The target is the bacterial UPF0235 protein A2511_10715.

Target sequence: MDCLHLEKDGSITILIYVQPRSSKTAIQGFHAGALKLCTTAPPVDGKANTAITQFIAKFFGIPKSGVTLKKGDQSRHKSFSLKGLTLDQAQAALAEI

Starting antibody Fv, numbered sequentially along each chain: VH: QVQLVQSGAEVKKPGSSVKVSCKASGGDFDTFNISWVRQAPGQGLEWMGWIFLLANKTNYAQKFQGRVIITADESSNTAYMELNSLKSEDTAVYYCAKKSRIRGPRGGGFIRVGLDIWGQGTMVTVSS VL: DIVLTQTPLSLPVSLGDQASISCRSSQSLVRSNGNTNFHWYLQKPGQSPKLLIYKVSNRFSGVPDRFSGSGSGTDFTLKISRVEAEDLGVYFCSQSTRDPIITFGAGTKLELK

All structures and effects described here are computed predictions, and real binding may differ.

## Variant 1: light-chain Asn33→Tyr

Light-chain Asn33, in CDR-L1, had no stable contact with the target. Replacing it with Tyr was predicted to be beneficial, and this became the best design so far. The ring lay against target Gln91 and Ala95, probably covering helical surface beyond the reach of Asn. Heavy-chain Arg101 also gained a hydrogen bond to the backbone of target Lys58.

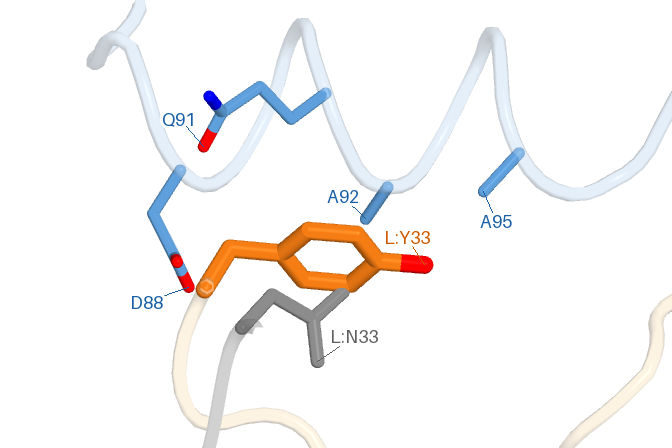
Light-chain Asn33→Tyr near target Asp88, Gln91, Ala92 and Ala95, with the old side chain gray, the new one orange and the target blue. Only one of the repeated predictions is pictured each time, with dashes for its possible hydrogen bonds; only those that persist from model to model count as bonds in the text.

## Variant 2: heavy-chain Gly109→Ala

Heavy-chain Gly109, in CDR-H3, formed a backbone hydrogen bond with target Gly84. Ala was predicted to be neutral and was not kept. It touched target Leu85 but lost the hydrogen bond, changes that may have offset each other.

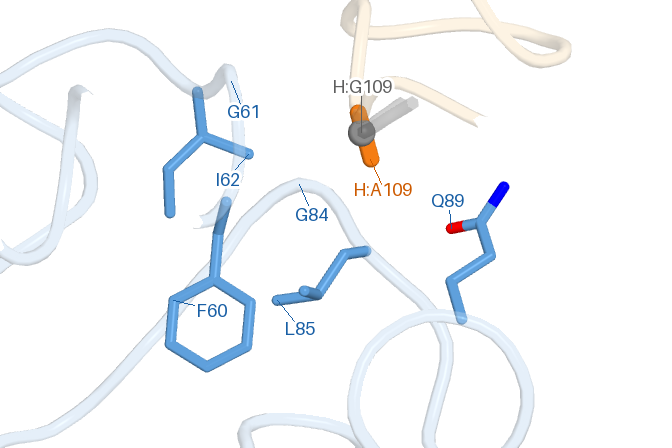
Heavy-chain Gly109→Ala near target Gly84 and Leu85.

## Variant 3: heavy-chain Phe110→Leu

Heavy-chain Phe110, in CDR-H3, rested on target Gly61. With Leu, predicted affinity was higher, and the substitution was carried forward. Leu touched the same glycine, while light-chain Asp99 came near the like-charged target Glu96. These contacts do not explain the gain.

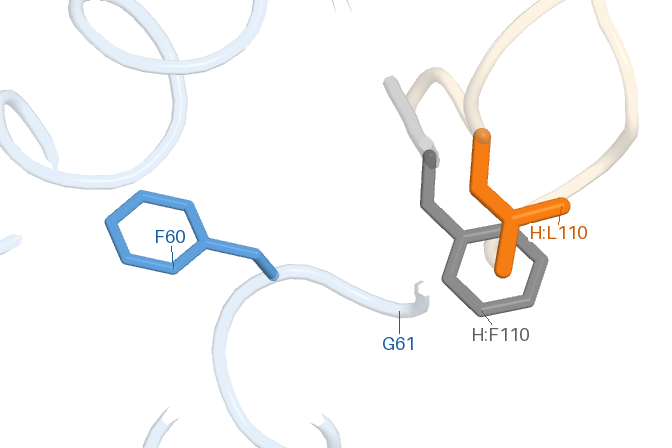
Heavy-chain Phe110→Leu near target Phe60 and Gly61.

## Variant 4: heavy-chain Phe52→Trp

Heavy-chain Phe52, in CDR-H2, packed against target Phe59. Trp left predicted affinity about the same, so Phe stayed. The larger ring reached target Phe59, Glu96 and Ile97, but heavy-chain Arg112 and light-chain Asp99 lost their packing against Glu96. The extra bulk may simply have redistributed contacts.

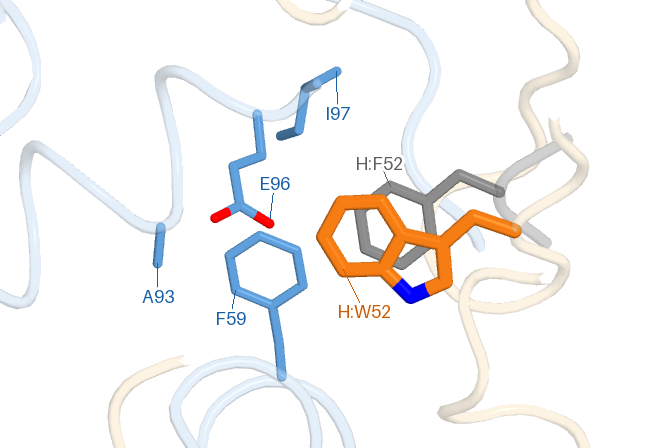
Heavy-chain Phe52→Trp near target Phe59, Glu96 and Ile97.

## Variant 5: heavy-chain Leu54→Met

Heavy-chain Leu54, in CDR-H2, touched target Phe55, Lys58 and Phe59 and shared a backbone hydrogen bond with target Ile27. Met was expected to enhance affinity and was adopted. The contacts were unchanged, but a flexible, unbranched side chain may have fitted this largely hydrophobic helix face more closely.

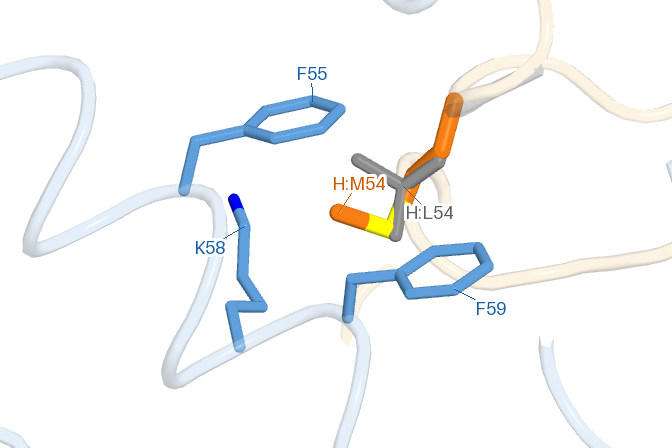
Heavy-chain Leu54→Met near target Phe55, Lys58 and Phe59.

## Variant 6: heavy-chain Asn56→Asp

Heavy-chain Asn56, in CDR-H2, hydrogen-bonded to Gln28 on a target strand. Asp was predicted to be deleterious and was discarded. The hydrogen bond survived, so the cost may have come from stripping water off a charged group.

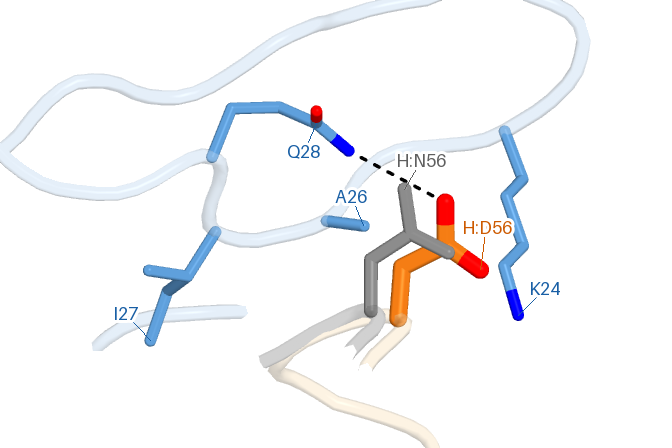
Heavy-chain Asn56→Asp near target Ile27 and Gln28.

## Variant 7: light-chain Gly34→Leu

The backbone of light-chain Gly34, in CDR-L1, hydrogen-bonded to target Asp88. Leu was expected to have little effect on affinity, and Gly remained. Packing against target Asp88 and Gln89 replaced the hydrogen bond, apparently an even exchange on this polar surface.

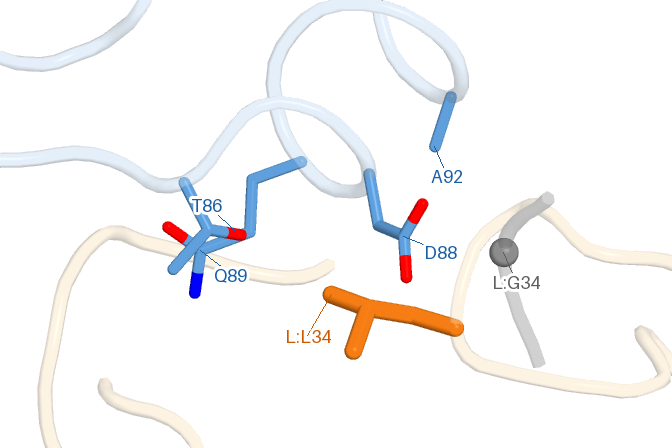
Light-chain Gly34→Leu near target Asp88 and Gln89.

## Variant 8: heavy-chain Phe52→Leu

In the best design so far, heavy-chain Phe52 contacted target Phe59 and Glu96. The Leu variant was expected to be a much weaker binder and was dropped. Leu lost both contacts and touched target Ile97 instead. Since Trp had been tolerated, this position probably needed a broad aromatic ring to reach Phe59.

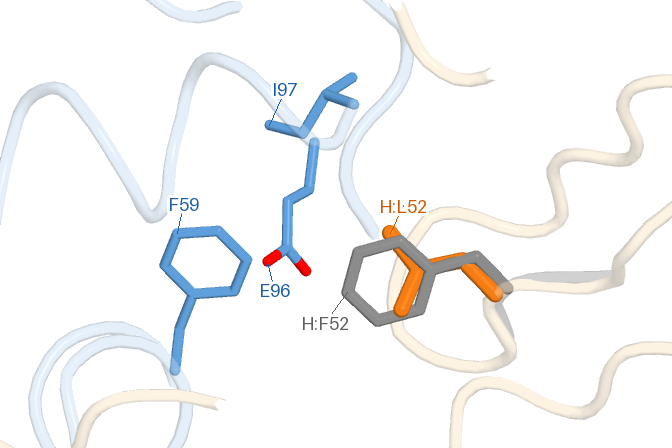
Heavy-chain Phe52→Leu near target Phe59, Glu96 and Ile97.

## Variant 9: heavy-chain Leu110→Gln

Heavy-chain Leu110 lay against target Gly61. Gln was predicted to be neutral, and Leu was retained. Gln kept that contact, although heavy-chain Phe52 lost touch with target Glu96. With both Leu and Gln favored over Phe, size or shape may have mattered more here than hydrophobicity.

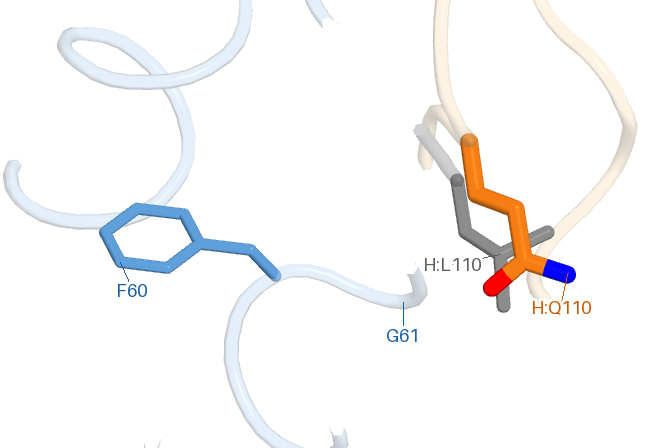
Heavy-chain Leu110→Gln near target Phe60 and Gly61.

## Variant 10: heavy-chain Thr31→Val, Leu53→Ile and Gly109→Tyr

In the heavy chain, Thr31 (CDR-H1) touched target Lys58, Leu53 (CDR-H2) grazed target Lys24, and the Gly109 backbone hydrogen-bonded to target Gly84 and Gln89. With all three replaced, predicted affinity was far lower, and none was kept.

Val31 still touched Lys58, whereas Ile53 had no lasting contact. Tyr109 lost the Gly84 bond but packed against target Leu85 and Gln89 and bonded to the latter's backbone. Its ring may have crowded the loop, though no single substitution could be blamed.

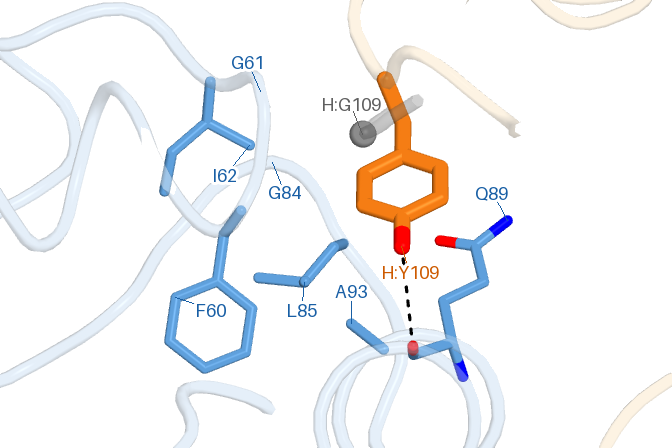
Heavy-chain Gly109→Tyr near target Gly84, Leu85 and Gln89.

## Variant 11: heavy-chain Gly109→Pro and Arg112→Tyr, light-chain Asp99→Asn

Heavy-chain Gly109 bonded to target Gly84 and Gln89. Heavy-chain Arg112 (CDR-H3) formed a salt bridge with target Glu96, which light-chain Asp99 (CDR-L3) only brushed. The combination was predicted to be beneficial and became the best design so far.

Pro109 traded the hydrogen bonds for packing against target Leu85 and Gln89, Tyr112 lay against Glu96, and Asn99 made no stable contact. Heavy-chain Leu110 gained a backbone hydrogen bond with target Gly61. Proline may have stiffened the loop, and Asn may have relieved repulsion from Glu96, but their contributions were not separated.

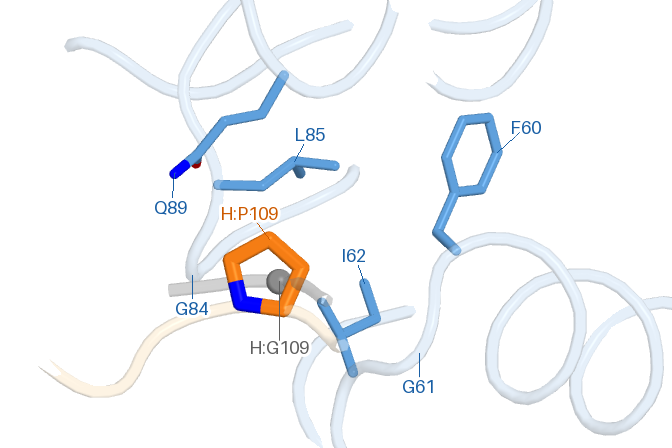
Heavy-chain Gly109→Pro near target Gly84, Leu85 and Gln89.

## Variant 12: heavy-chain Thr31→His, Pro109→Gln and Tyr112→His

Heavy-chain Thr31 touched target Lys58, Pro109 touched target Leu85 and Gln89, and Tyr112 touched target Glu96. Together, the substitutions were expected to reduce affinity greatly and were set aside.

His31 kept its contact, and Gln109 hydrogen-bonded to target Gln89 and the backbone of target Phe60. However, the Leu85 contact disappeared, His112 scarcely reached Glu96, and heavy-chain Asn56 lost its bond to target Gln28. The new polar contacts apparently did not offset these losses.

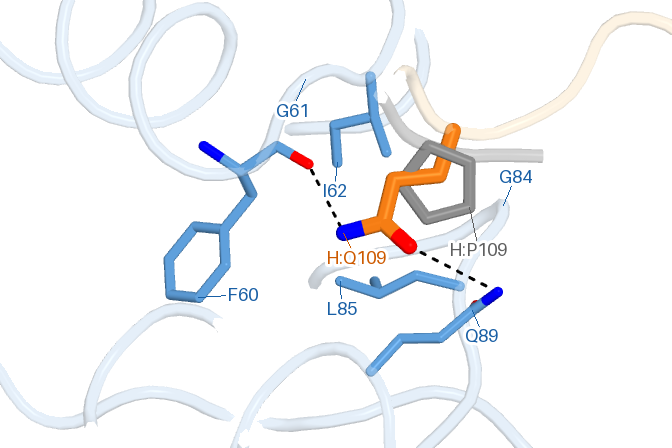
Heavy-chain Pro109→Gln near target Phe60, Ile62, Leu85 and Gln89.

## Variant 13: heavy-chain Ile102→Val

Heavy-chain Ile102, in CDR-H3, made no stable target contact. Predicted affinity hardly changed with Val, so Ile stayed. Val was also out of contact, which probably made the missing carbon unimportant.

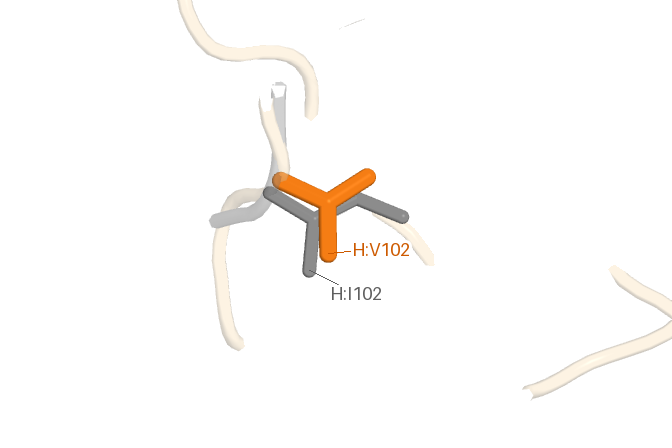
Heavy-chain Ile102→Val, with no target residue close enough to show.

## Variant 14: light-chain Arg98→Gln

Light-chain Arg98, in CDR-L3, did not consistently touch the target. Gln was predicted to be neutral and was not adopted. It made no contact either, suggesting that this positive charge contributed little.

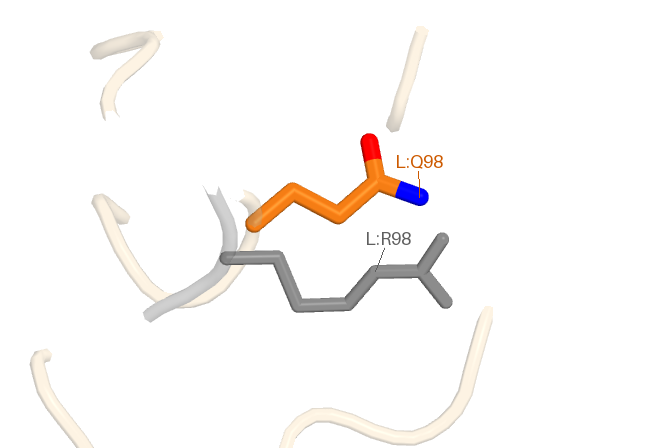
Light-chain Arg98→Gln, with no target residue nearby.

## Variant 15: heavy-chain Met54→Glu

Heavy-chain Met54 packed against target Phe55, Lys58 and Phe59. The Glu variant was expected to be a weaker binder, and Met was kept. Glu held the backbone bond to target Ile27 and touched both phenylalanines, but lost Lys58 rather than pairing with it. Heavy-chain Phe52 also lost its Phe59 contact. Burying a carboxylate against aromatic rings was probably costly.

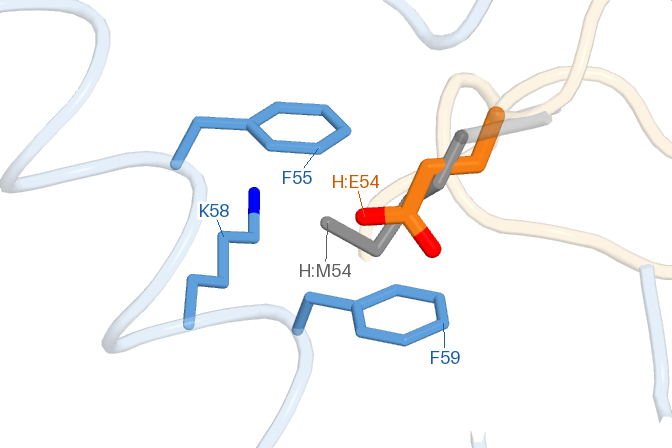
Heavy-chain Met54→Glu near target Phe55, Lys58 and Phe59.

## Variant 16: heavy-chain Arg101→Gln and Pro109→Gly, light-chain Tyr33→Asn

Heavy-chain Arg101 (CDR-H3) hydrogen-bonded to the backbone of target Lys58 and Phe59, and heavy-chain Pro109 touched target Leu85 and Gln89. Light-chain Tyr33 covered target Asp88, Gln91, Ala92 and Ala95. This set was predicted to be strongly deleterious and was discarded.

Gln101 and Asn33 made no stable contacts, and Gly109 only skimmed the target. Three anchors weakened at once, although only Tyr33 had shown its predicted value in a single substitution.

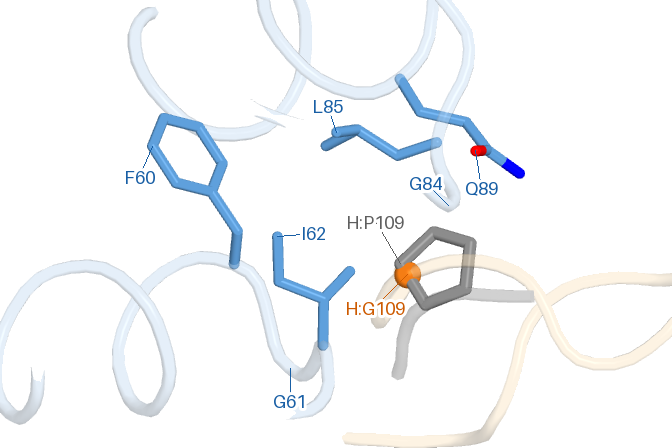
Heavy-chain Pro109→Gly near target Gly84, Leu85 and Gln89.

## Variant 17: heavy-chain Asp30→Glu, Met54→Ile and Pro109→Ala

Heavy-chain Asp30 (CDR-H1) formed a salt bridge with target Lys58, Met54 lay against target Phe55, Lys58 and Phe59, and Pro109 touched target Leu85 and Gln89. Predicted affinity was lower after the three changes, and none was retained.

Glu30 preserved the salt bridge. Ile54 kept the packing but lost the backbone bond to target Ile27, while Ala109 exchanged the Gln89 contact for a backbone bond with target Gly84. Heavy-chain Asn56 also lost its bond to target Gln28. Branched Ile may have shifted CDR-H2, but its effect was not isolated.

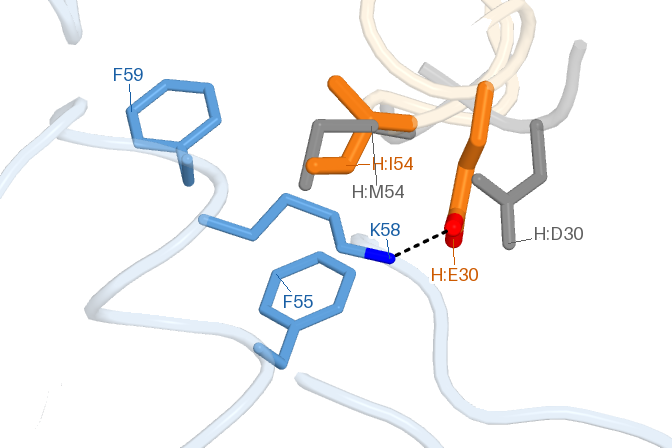
Heavy-chain Met54→Ile and Asp30→Glu near target Phe55, Lys58 and Phe59.

## Variant 18: heavy-chain Asn56→Ile

Heavy-chain Asn56 hydrogen-bonded to target Gln28. Ile was predicted to be neutral, so Asn remained. Ile packed against Gln28 and formed a backbone bond with target Ile27, while heavy-chain Ala55 and Lys57 lost contact with target Ile97. This tolerance suggested that charge had been the problem with Asp.

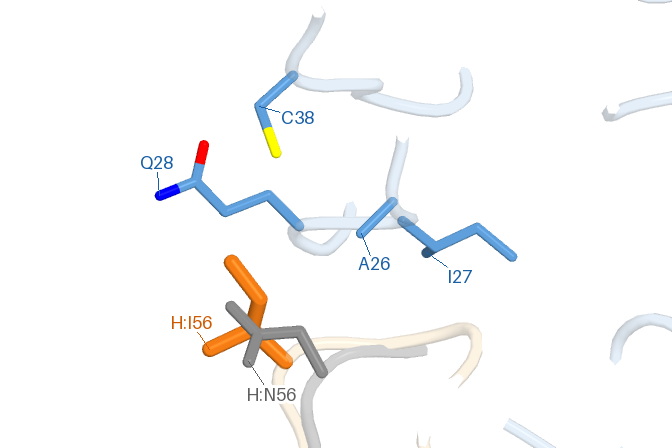
Heavy-chain Asn56→Ile near target Ile27 and Gln28.

## What the predictions favored

Variant 11 was the best design overall, with a confidently modelled interface and far higher predicted affinity than the start. It carried heavy-chain Met54, Pro109, Leu110 and Tyr112, with light-chain Tyr33 and Asn99.

Final sequence: VH: QVQLVQSGAEVKKPGSSVKVSCKASGGDFDTFNISWVRQAPGQGLEWMGWIFLMANKTNYAQKFQGRVIITADESSNTAYMELNSLKSEDTAVYYCAKKSRIRGPRGGPLIYVGLDIWGQGTMVTVSS VL: DIVLTQTPLSLPVSLGDQASISCRSSQSLVRSYGNTNFHWYLQKPGQSPKLLIYKVSNRFSGVPDRFSGSGSGTDFTLKISRVEAEDLGVYFCSQSTRNPIITFGAGTKLELK

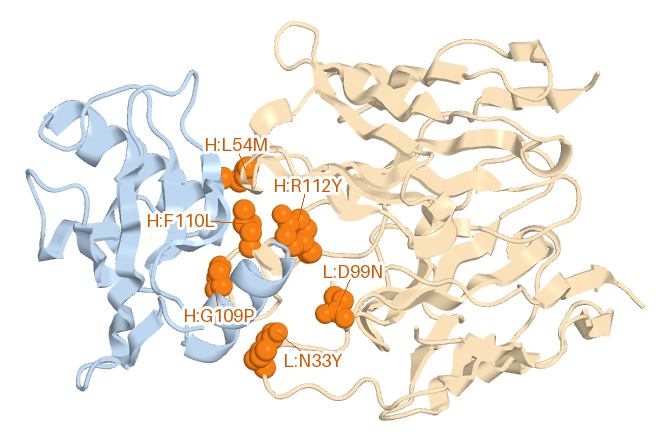
The final complex, with the target pale blue, the binder pale orange and substituted side chains as orange spheres.

The predictions favored hydrophobic packing on two target helices. The face bearing Phe55 and Phe59 was best served by Met at heavy-chain 54 and an aromatic ring at heavy-chain 52, while the stretch from Asp88 to Ala95 suited Tyr at light-chain 33. Beside target Gly61, heavy-chain 110 preferred Leu or Gln to Phe. Heavy-chain Pro109 against target Leu85 and Tyr112 against target Glu96 were favored as a set with light-chain Asn99.

Polar contacts, mostly not tested individually, completed the interface. Heavy-chain Asp28 and Asp30 paired with target Lys58, Glu74 with target Lys24, and Lys99 with target Glu96, while heavy-chain Arg101 and Arg103 bonded to the target backbone at Lys58, Phe59 and Gly61.

The predictions argued against acidic residues at heavy-chain 54 or 56 and Leu at heavy-chain 52. Less certainly, because they came only in combinations, Tyr or Gln at heavy-chain 109 and replacements of heavy-chain Thr31 or Arg101 also appeared best avoided.